# Editing a nanobody against the ubiquitin-like domain of DSK2

The target was the ubiquitin-like domain of DSK2 from *Saccharomyces cerevisiae*.

Target sequence: MSLNIHIKSGQDKWEVNVAPESTVLQFKEAINKANGIPVANQRLIYSGKILKDDQTVESYHIQDGHSVHLVKSQPK

Starting nanobody, numbered sequentially: EVQLLESGGGEVQPGGSLRLSCAASGFIEAFEAASWYRQAPGKQREWVSTILDDGSTVYAESVKGRFTISRDNAKNTLYLQMSSLRAEDTAVYYCAAREDDDGGPDDRQYWGQGTLVTVKP

The two are predicted to dock like this:
């Protein structure tokens, strides 16, 4: 089963489909495929939480059709 | 232990402005994220806005363009500037701060006690 997640960065918007059991790293890879932003430059925020690479998408309780905010950053 | 204390709530007419403050007992810039949430009577607490450790800001769609989150590291204070206030903005507003740790989705945020904002004619 896939979640359709809306990615927002400033005025830009994308839609990404991802399985709930996917890791956040895999989610970032799908975002890179959709918009070209390198995984290392992605910071994802959902409901005030920064999504950590080794956690699953479902562990953050992200709902189908919900928005995740993308902040572009330099790799740490 | 980190303590957060909100202030600046009050009664305001529709279309008015209000600035909320959140004084922190630790260095506010040391947290990976600092946020405002709000809870209206009879509703679940909802996220309003977040400022990240690099200064980037994100906003819930319902407040975008009307609210501005900021911080003053010298005063160790988080702010929420609210303008164009509407009746649906009436809520208890909470500040929260999250440390940079290996934490998962756990709620490892420090929370303030809240400040009430009432928008009425």
């Amino acid at each position: 089963m896939s979640l359709n997640i809306h990615i927002k960065s400033g005025q830009d918007k994308w839609e990404v489909n991802v399985a709930p059991e996917s890791t956040v790293l895999q989610f970032k890879e799908a975002i890179n495929k959709a918009n070209g932003i390198p995984v290392a430059n992605q910071r994802l925020i959902y409901s005030g939480k920064i999504l950590k690479d080794d956690q699953t998408v479902e562990s953050y309780h992200i709902q189908d059709g919900h928005s995740v905010h993308l902040v572009k950053s330099q790799p740490k | 232990e980190v303590q957060l204390l909100e202030s600046g709530g009050g009664e305001v007419q529709p279309g008015g402005s209000l600035r909320l403050s959140c004084a922190a007992s630790g260095f506010i810039e040391a947290f990976e994220a600092a946020s405002w949430y709000r809870q209206a009577p009879g509703k679940q607490r909802e996220w309003v806005s977040t400022i990240l450790d690099d200064g980037s800001t994100v906003y819930a769609e319902s407040v975008k363009g009307r609210f501005t989150i900021s911080r003053d590291n010298a005063k160790n204070t988080l702010y929420l500037q609210m303008s164009s206030l509407r009746a649906e903005d009436t809520a208890v507003y909470y500040c929260a701060a999250r440390e940079d740790d290996d934490g998962g989705p756990d709620d490892r945020q420090y929370w303030g006690q809240g400040t009430l904002v009432t928008v009425k004619p």

All structures and effects on binding described here came from computation, not experiment.

## Trial 1

Glu32→Phe in CDR1 and Gly104→Thr in CDR3 decreased predicted affinity, so the starting design remained the parent. Phe32 still lay against target Ile50 but could not keep the glutamate's salt bridge to target Lys52, a plausible cost. Position 104 stayed peripheral. Elsewhere, binder Leu52 lost contact with target Ile45, while the backbone of binder Asp101 gained a hydrogen bond to target Lys52.

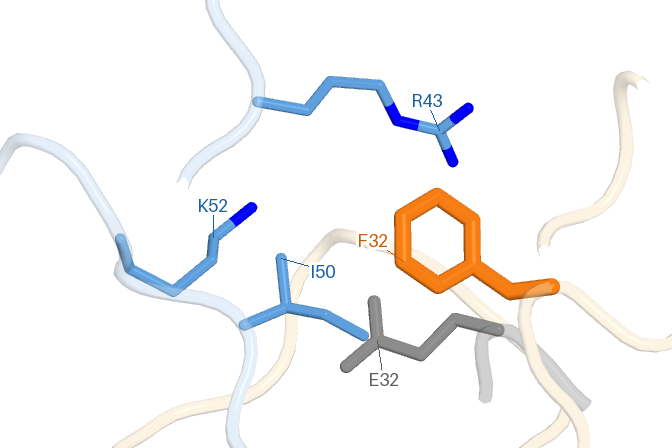
Glu32→Phe beside target Arg43, Ile50 and Lys52, with the old side chain gray, the new one orange and target residues blue. These views use one predicted model apiece and draw its polar contacts as dashes; the description keeps to bonds found in a majority of the models.

## Trial 2

Tyr59→Ser in CDR2 and Pro105→Met in CDR3 left predicted affinity about level and were not kept. Either residue at 59 only grazed target His69. Met105 gave up the proline's backbone hydrogen bond to target Lys49 and its packing against target Gln55, Ser59 and Tyr60, suggesting that these contacts were dispensable.

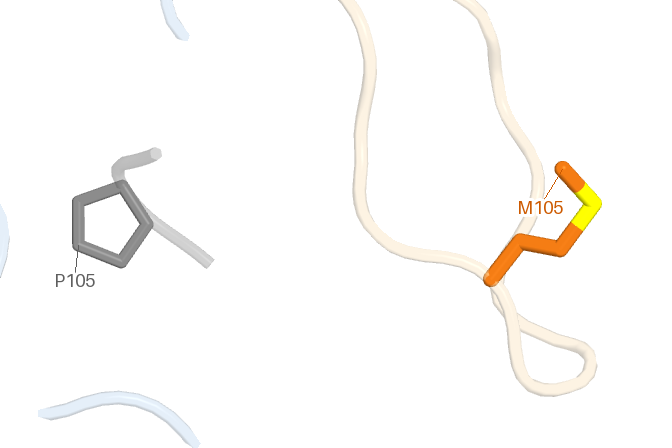
Pro105→Met, with the old binder laid onto the new pose and no target residue close enough to draw.

## Trial 3

With Val58→Thr in CDR2 and Arg98→Gln and Gly104→Leu in CDR3, predicted affinity decreased. Gln98 gained a hydrogen bond to the backbone of target Ile50, and binder Gln109 reached target Lys49. Thr58 still met target His69, and position 104 remained marginal. The contacts did not explain the decline.

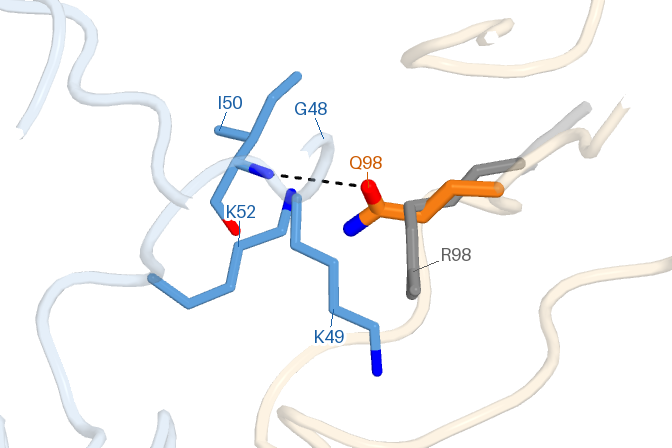
Arg98→Gln with target Gly48, Lys49, Ile50 and Lys52.

## Trial 4

Pairing Arg98→Gln with Asp106→Pro increased predicted affinity, and this design became the parent. Where arginine had only brushed the target, Gln98 hydrogen-bonded to the backbone of target Ile50. Pro106 rested against target Tyr60, whereas the aspartate had lacked a stable partner, and may also have stiffened CDR3. Binder Ser35 and Gln109 gained contacts with target Gly48 and Lys49, respectively, as Pro105 lost some packing. In hindsight, the edits at 58 or 104 were the likelier liabilities in trial 3.

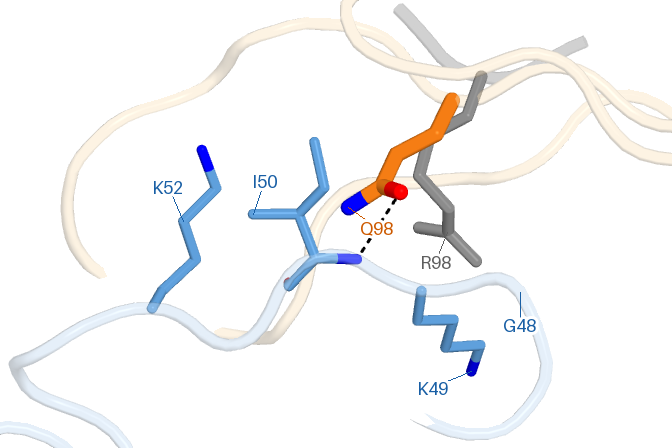
Arg98→Gln alongside target loop residues Gly48, Lys49, Ile50 and Lys52.

## Trial 5

After Leu52→Asp, Val58→Asn and Gln98→Ile, predicted affinity decreased sharply, and the binder could not be placed reliably. In the parent, Leu52 of CDR2 had nestled among target Arg43, Ile45, Ile50 and Val71, a largely hydrophobic patch probably ill-suited to a carboxylate. Asn58 also made the partner of target His69 polar, and Ile98 had no side-chain group for hydrogen bonding. Any of the three could have contributed.

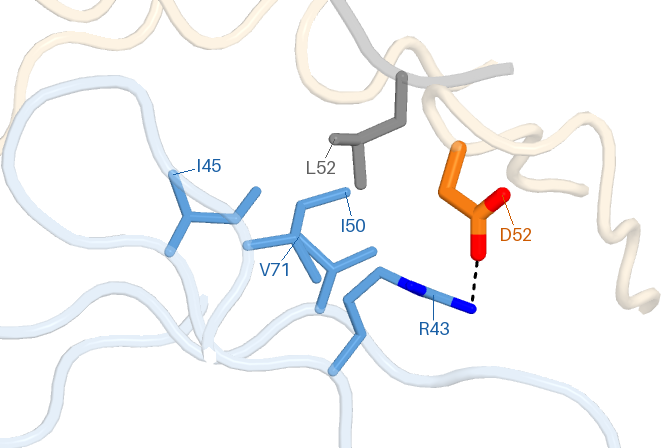
Leu52→Asp with target Arg43, Ile45, Ile50 and Val71.

## Trial 6

Asp54→Tyr in CDR2 and Gly103→Tyr in CDR3 decreased predicted affinity. Binder Asp54 had formed a salt bridge with target Arg43, which the neutral tyrosine only skimmed. Position 103 had no lasting contact before or after, and binder Ser56 lost its packing against target Val71. The missing charge pair was a plausible cause.

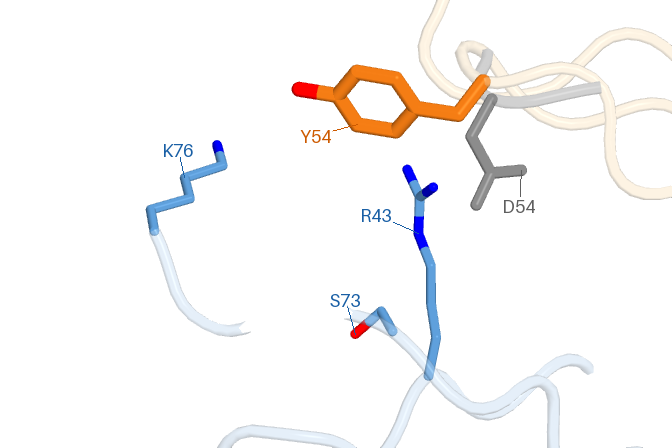
Asp54→Tyr with target Arg43, Ser73 and Lys76.

## Trial 7

The CDR3 edits Asp102→Ile, Pro105→Asn and Asp107→Glu made little difference to predicted affinity, and the parent was retained. Position 105 remained unengaged and 107 peripheral. Ile102 forfeited a salt bridge to target Lys52, perhaps tolerably because binder Glu32 also paired with that lysine.

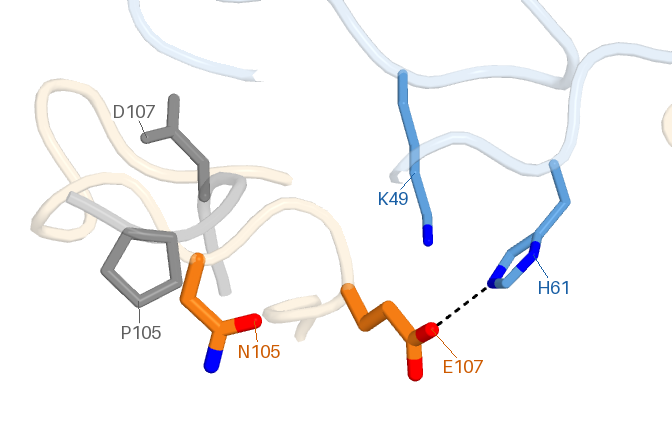
Asp107→Glu and Pro105→Asn with target Lys49 and His61, the old binder overlaid on the new pose.

## Trial 8

Leu52→His, Asp54→Tyr and Asp107→Met brought a large decrease in predicted affinity. No dependable pose emerged, so the new contacts were unknown. The edits replaced the leucine on the hydrophobic patch with a polar ring and again removed an acidic partner of target Arg43. Both seemed likelier costs than losing Asp107's faint contact with target Lys52.

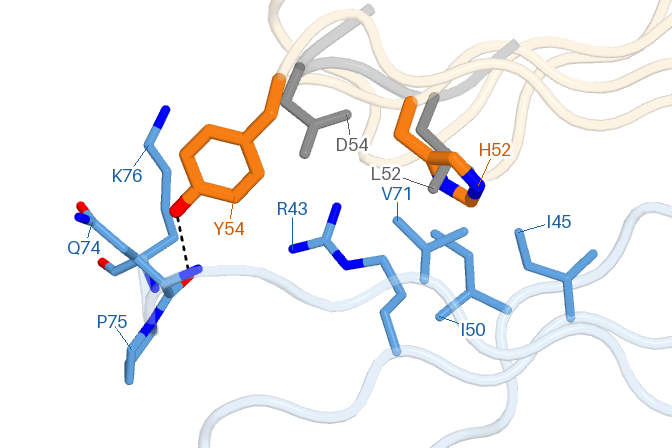
Leu52→His and Asp54→Tyr with target residues including Arg43, Ile45, Ile50 and Val71.

## Trial 9

When Glu32→Arg was combined with Leu52→Val, predicted affinity decreased. Glu32 had formed salt bridges with target Arg43 and Lys52, whereas arginine put a like charge beside Arg43. The shorter Val52 held target Ile45 and Ile50 but no longer reached Arg43 or Val71. Repulsion and poorer coverage may both have mattered.

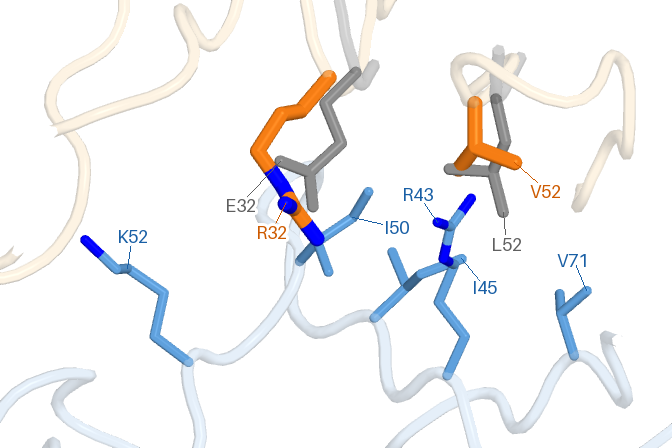
Leu52→Val and Glu32→Arg with target Arg43, Ile45, Ile50, Lys52 and Val71.

## Trial 10

Leu52→Asp with Asp102→Ile greatly decreased predicted affinity. The pose shifted, and Asp52 sat against target Lys49 and Ile50, hydrogen-bonding to the latter's backbone and abandoning the rest of the leucine's patch. Ile102 again lost the salt bridge to target Lys52. Because trial 7 had tolerated that loss, Asp52 was the more probable cause.

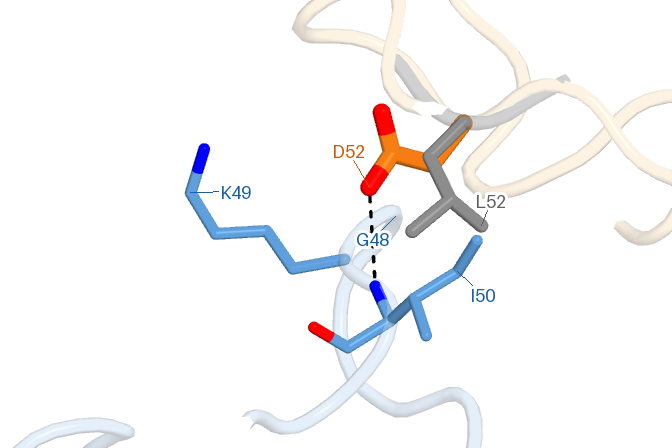
Leu52→Asp with target Gly48, Lys49 and Ile50, the old binder laid onto the new pose.

## Trial 11

With Pro105→Gly, Asp107→Asn and Gln109→Ile, predicted affinity increased, and all three CDR3 edits were carried forward. Gly105 made a backbone hydrogen bond to target Asp54, possibly helped by its flexibility, where proline had been unengaged. Asn107 turned a glancing contact with target Lys52 into packing and a hydrogen bond, while Ile109 kept the contact with target Lys49. Together these changes apparently outweighed the contacts lost by binder Ser35 and Ser56.

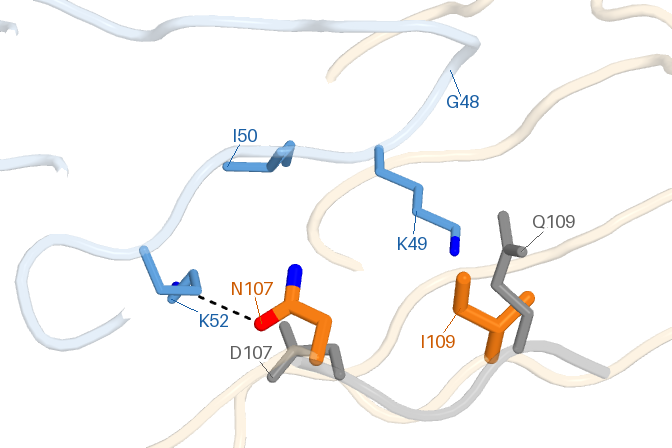
Asp107→Asn and Gln109→Ile with target Gly48, Lys49, Ile50 and Lys52.

## Trial 12

The CDR2 edits Leu52→Val and Ser56→Arg decreased predicted affinity steeply. Arg56 reached further than serine, lying along target Val71 and Lys72 and bonding to the latter's backbone. However, Val52 retained only target Ile45, and binder Glu32 lost its salt bridges. Added contact at the edge apparently could not offset a loosened center.

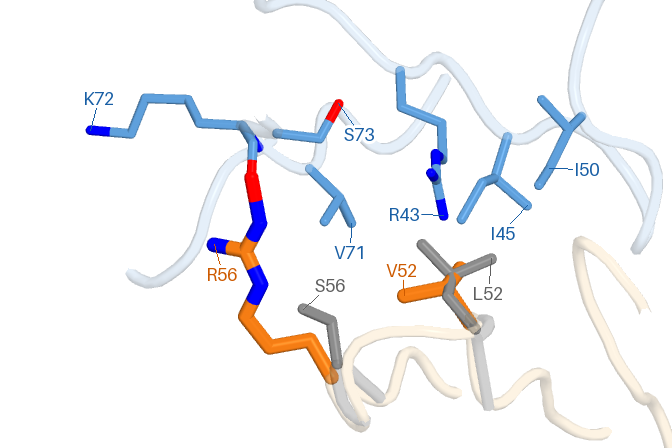
Leu52→Val and Ser56→Arg with target residues including Ile45, Ile50, Val71 and Lys72.

## Trial 13

Gln98→Met and Gly105→Leu led to a decrease in predicted affinity. In the parent, Gln98 hydrogen-bonded to the backbone of target Gly48 and Ile50. Methionine, similar in size but lacking the amide, merely leaned on Gly48. Leu105 lost the bond to target Asp54, so either edit could have been responsible.

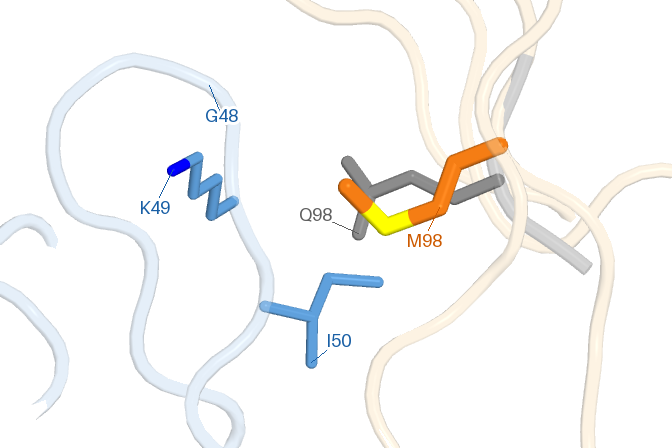
Gln98→Met with target Gly48, Lys49 and Ile50.

## Trial 14

Following Gln98→Asn and Pro106→Asn, predicted affinity decreased. The shorter amide at 98 bonded to target Gly48 but not Ile50, and Asn106 lost the proline's contact with target Gln55. Links from binder Glu32 to target Arg43 and from binder Gly105 to target Asp54 also disappeared. Both side-chain reach and loop shape may have suffered.

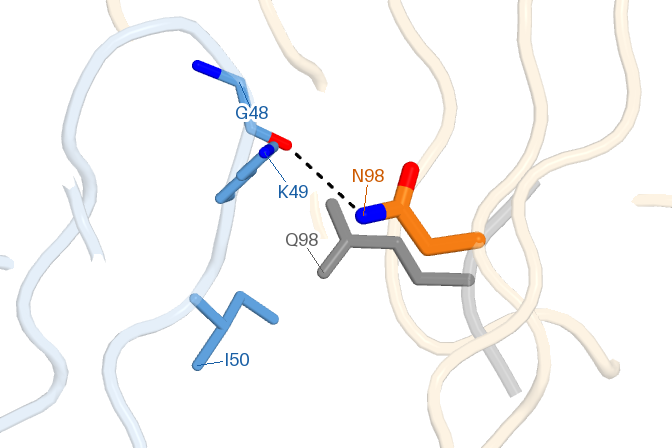
Gln98→Asn beside target Gly48, Lys49 and Ile50.

## Trial 15

Leu52→Trp and Asn107→Tyr strongly decreased predicted affinity. Trp52 touched the same target residues as leucine, while Tyr107 lay against target Ile50 and Lys52 without the asparagine's hydrogen bond. Framework residues Tyr37 and Trp47 gained contacts, but binder Glu32 lost its salt bridges and Ala33 its packing against target Ile50. The bulky rings may have displaced CDR1.

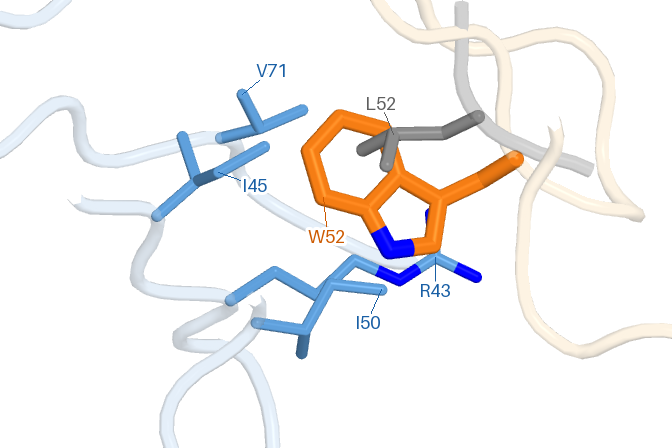
Leu52→Trp among target Arg43, Ile45, Ile50 and Val71.

## Trial 16

With Tyr59→Lys and Asn107→Leu, predicted affinity was essentially unchanged, and neither edit was adopted. Position 59 again only grazed target His69. Leu107 stayed against target Lys52 and traded the hydrogen bond for contact with target Ile50. That packing perhaps offset losses elsewhere, including the salt bridge from binder Glu61 to target Lys8.

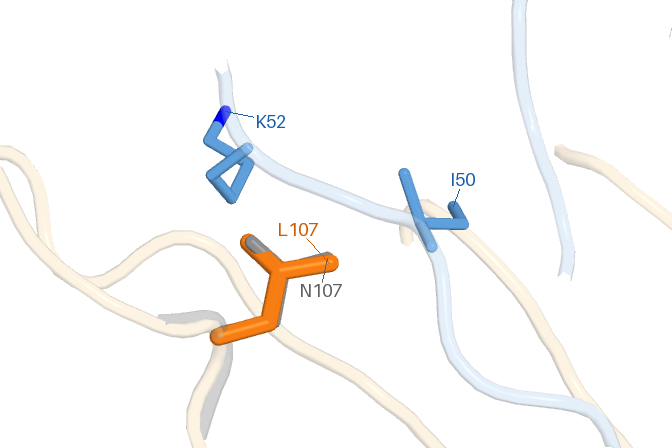
Asn107→Leu with target Ile50 and Lys52.

## Trial 17

Phe31→Leu and Ala33→Gly in CDR1, together with Asp54→Thr, left predicted affinity much the same, so the parent stood. Position 31 had no persistent contact, and Gly33 largely gave up the alanine's packing against target Ile50. Binder Asp54 scarcely reached target Arg43 in this parent, unlike in trial 6, which may explain why an equally distant threonine was tolerated.

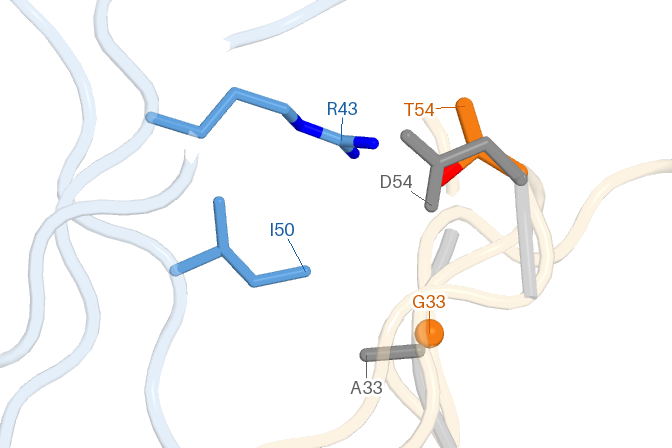
Ala33→Gly and Asp54→Thr with target Arg43 and Ile50.

## Trial 18

Ala33→Gly and Ala34→Leu increased predicted affinity, giving a new parent. Gly33 again had little contact with target Ile50, and neither residue at 34 engaged the target, so these contacts did not explain the gain. Comparison with trial 17 suggested a role for Leu34, alone or with Gly33, perhaps through packing within the nanobody.

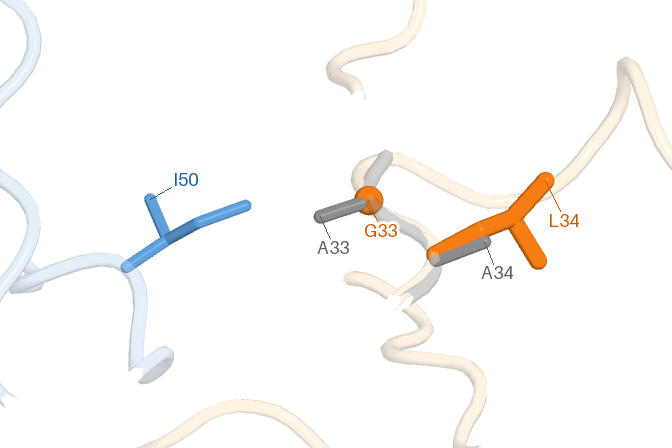
Ala33→Gly and Ala34→Leu with target Ile50.

## Trial 19

Glu32→Arg and Gln98→Asp decreased predicted affinity. Arg32 made a backbone hydrogen bond to target Arg43 but replaced the glutamate's salt bridges with likely repulsion. Asp98 kept a bond to target Ile50, losing the one to Gly48 and the glutamine's packing against Lys49 and Ile50. Binder Asp101 replaced Asp100 as a partner of target Lys52, and binder Asp54 lost the salt bridge to target Arg43 that it had made in this parent.

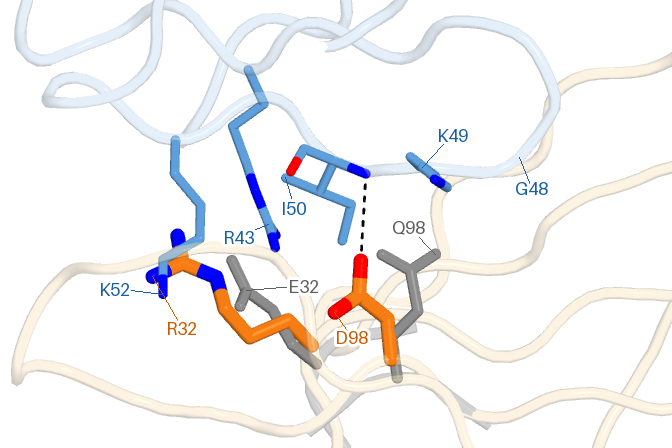
Glu32→Arg and Gln98→Asp with target Arg43, Gly48, Lys49, Ile50 and Lys52.

## What the predictions favored

The best design came from trial 18, and its predicted affinity was far above that of the start. It carried Ala33→Gly, Ala34→Leu, Arg98→Gln, Pro105→Gly, Asp106→Pro, Asp107→Asn and Gln109→Ile, and its interface was modelled with confidence.

Final sequence: EVQLLESGGGEVQPGGSLRLSCAASGFIEAFEGLSWYRQAPGKQREWVSTILDDGSTVYAESVKGRFTISRDNAKNTLYLQMSSLRAEDTAVYYCAAQEDDDGGGPNRIYWGQGTLVTVKP

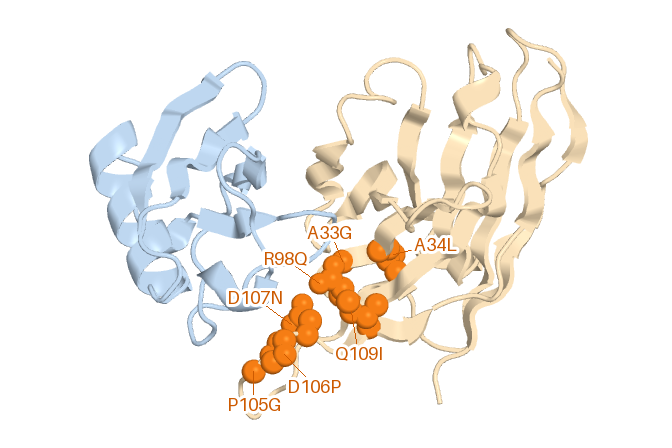
The final complex, with the target pale blue, the binder pale orange and side chains that differ from the start as orange spheres.

Because edits came in groups, preferences at single positions remained inferences. The predictions most consistently favored leucine at binder position 52, covering target Arg43, Ile45, Ile50 and Val71. Every design with a smaller, bulkier or more polar residue there fared worse. Around it they favored acidic side chains, especially Glu32, facing target Arg43 and Lys52, with binder Asp53, Asp54 and Asp100 adding salt bridges. Binder Tyr37, Trp47 and Val58 covered target Ser47, Gly48 and His69, although the first two were never varied.

In CDR3, the predictions favored Gln98, an amide long enough to bond to the backbone of both target Gly48 and Ile50, accompanied by Gly105, Pro106, Asn107 and Ile109. Leucine was also tolerated at 107, and the Gly33 and Leu34 pair in CDR1 appeared to help indirectly. The changes to avoid, on these predictions, were replacing Leu52, placing a positive charge at 32, and shortening the side chain or removing the amide at 98.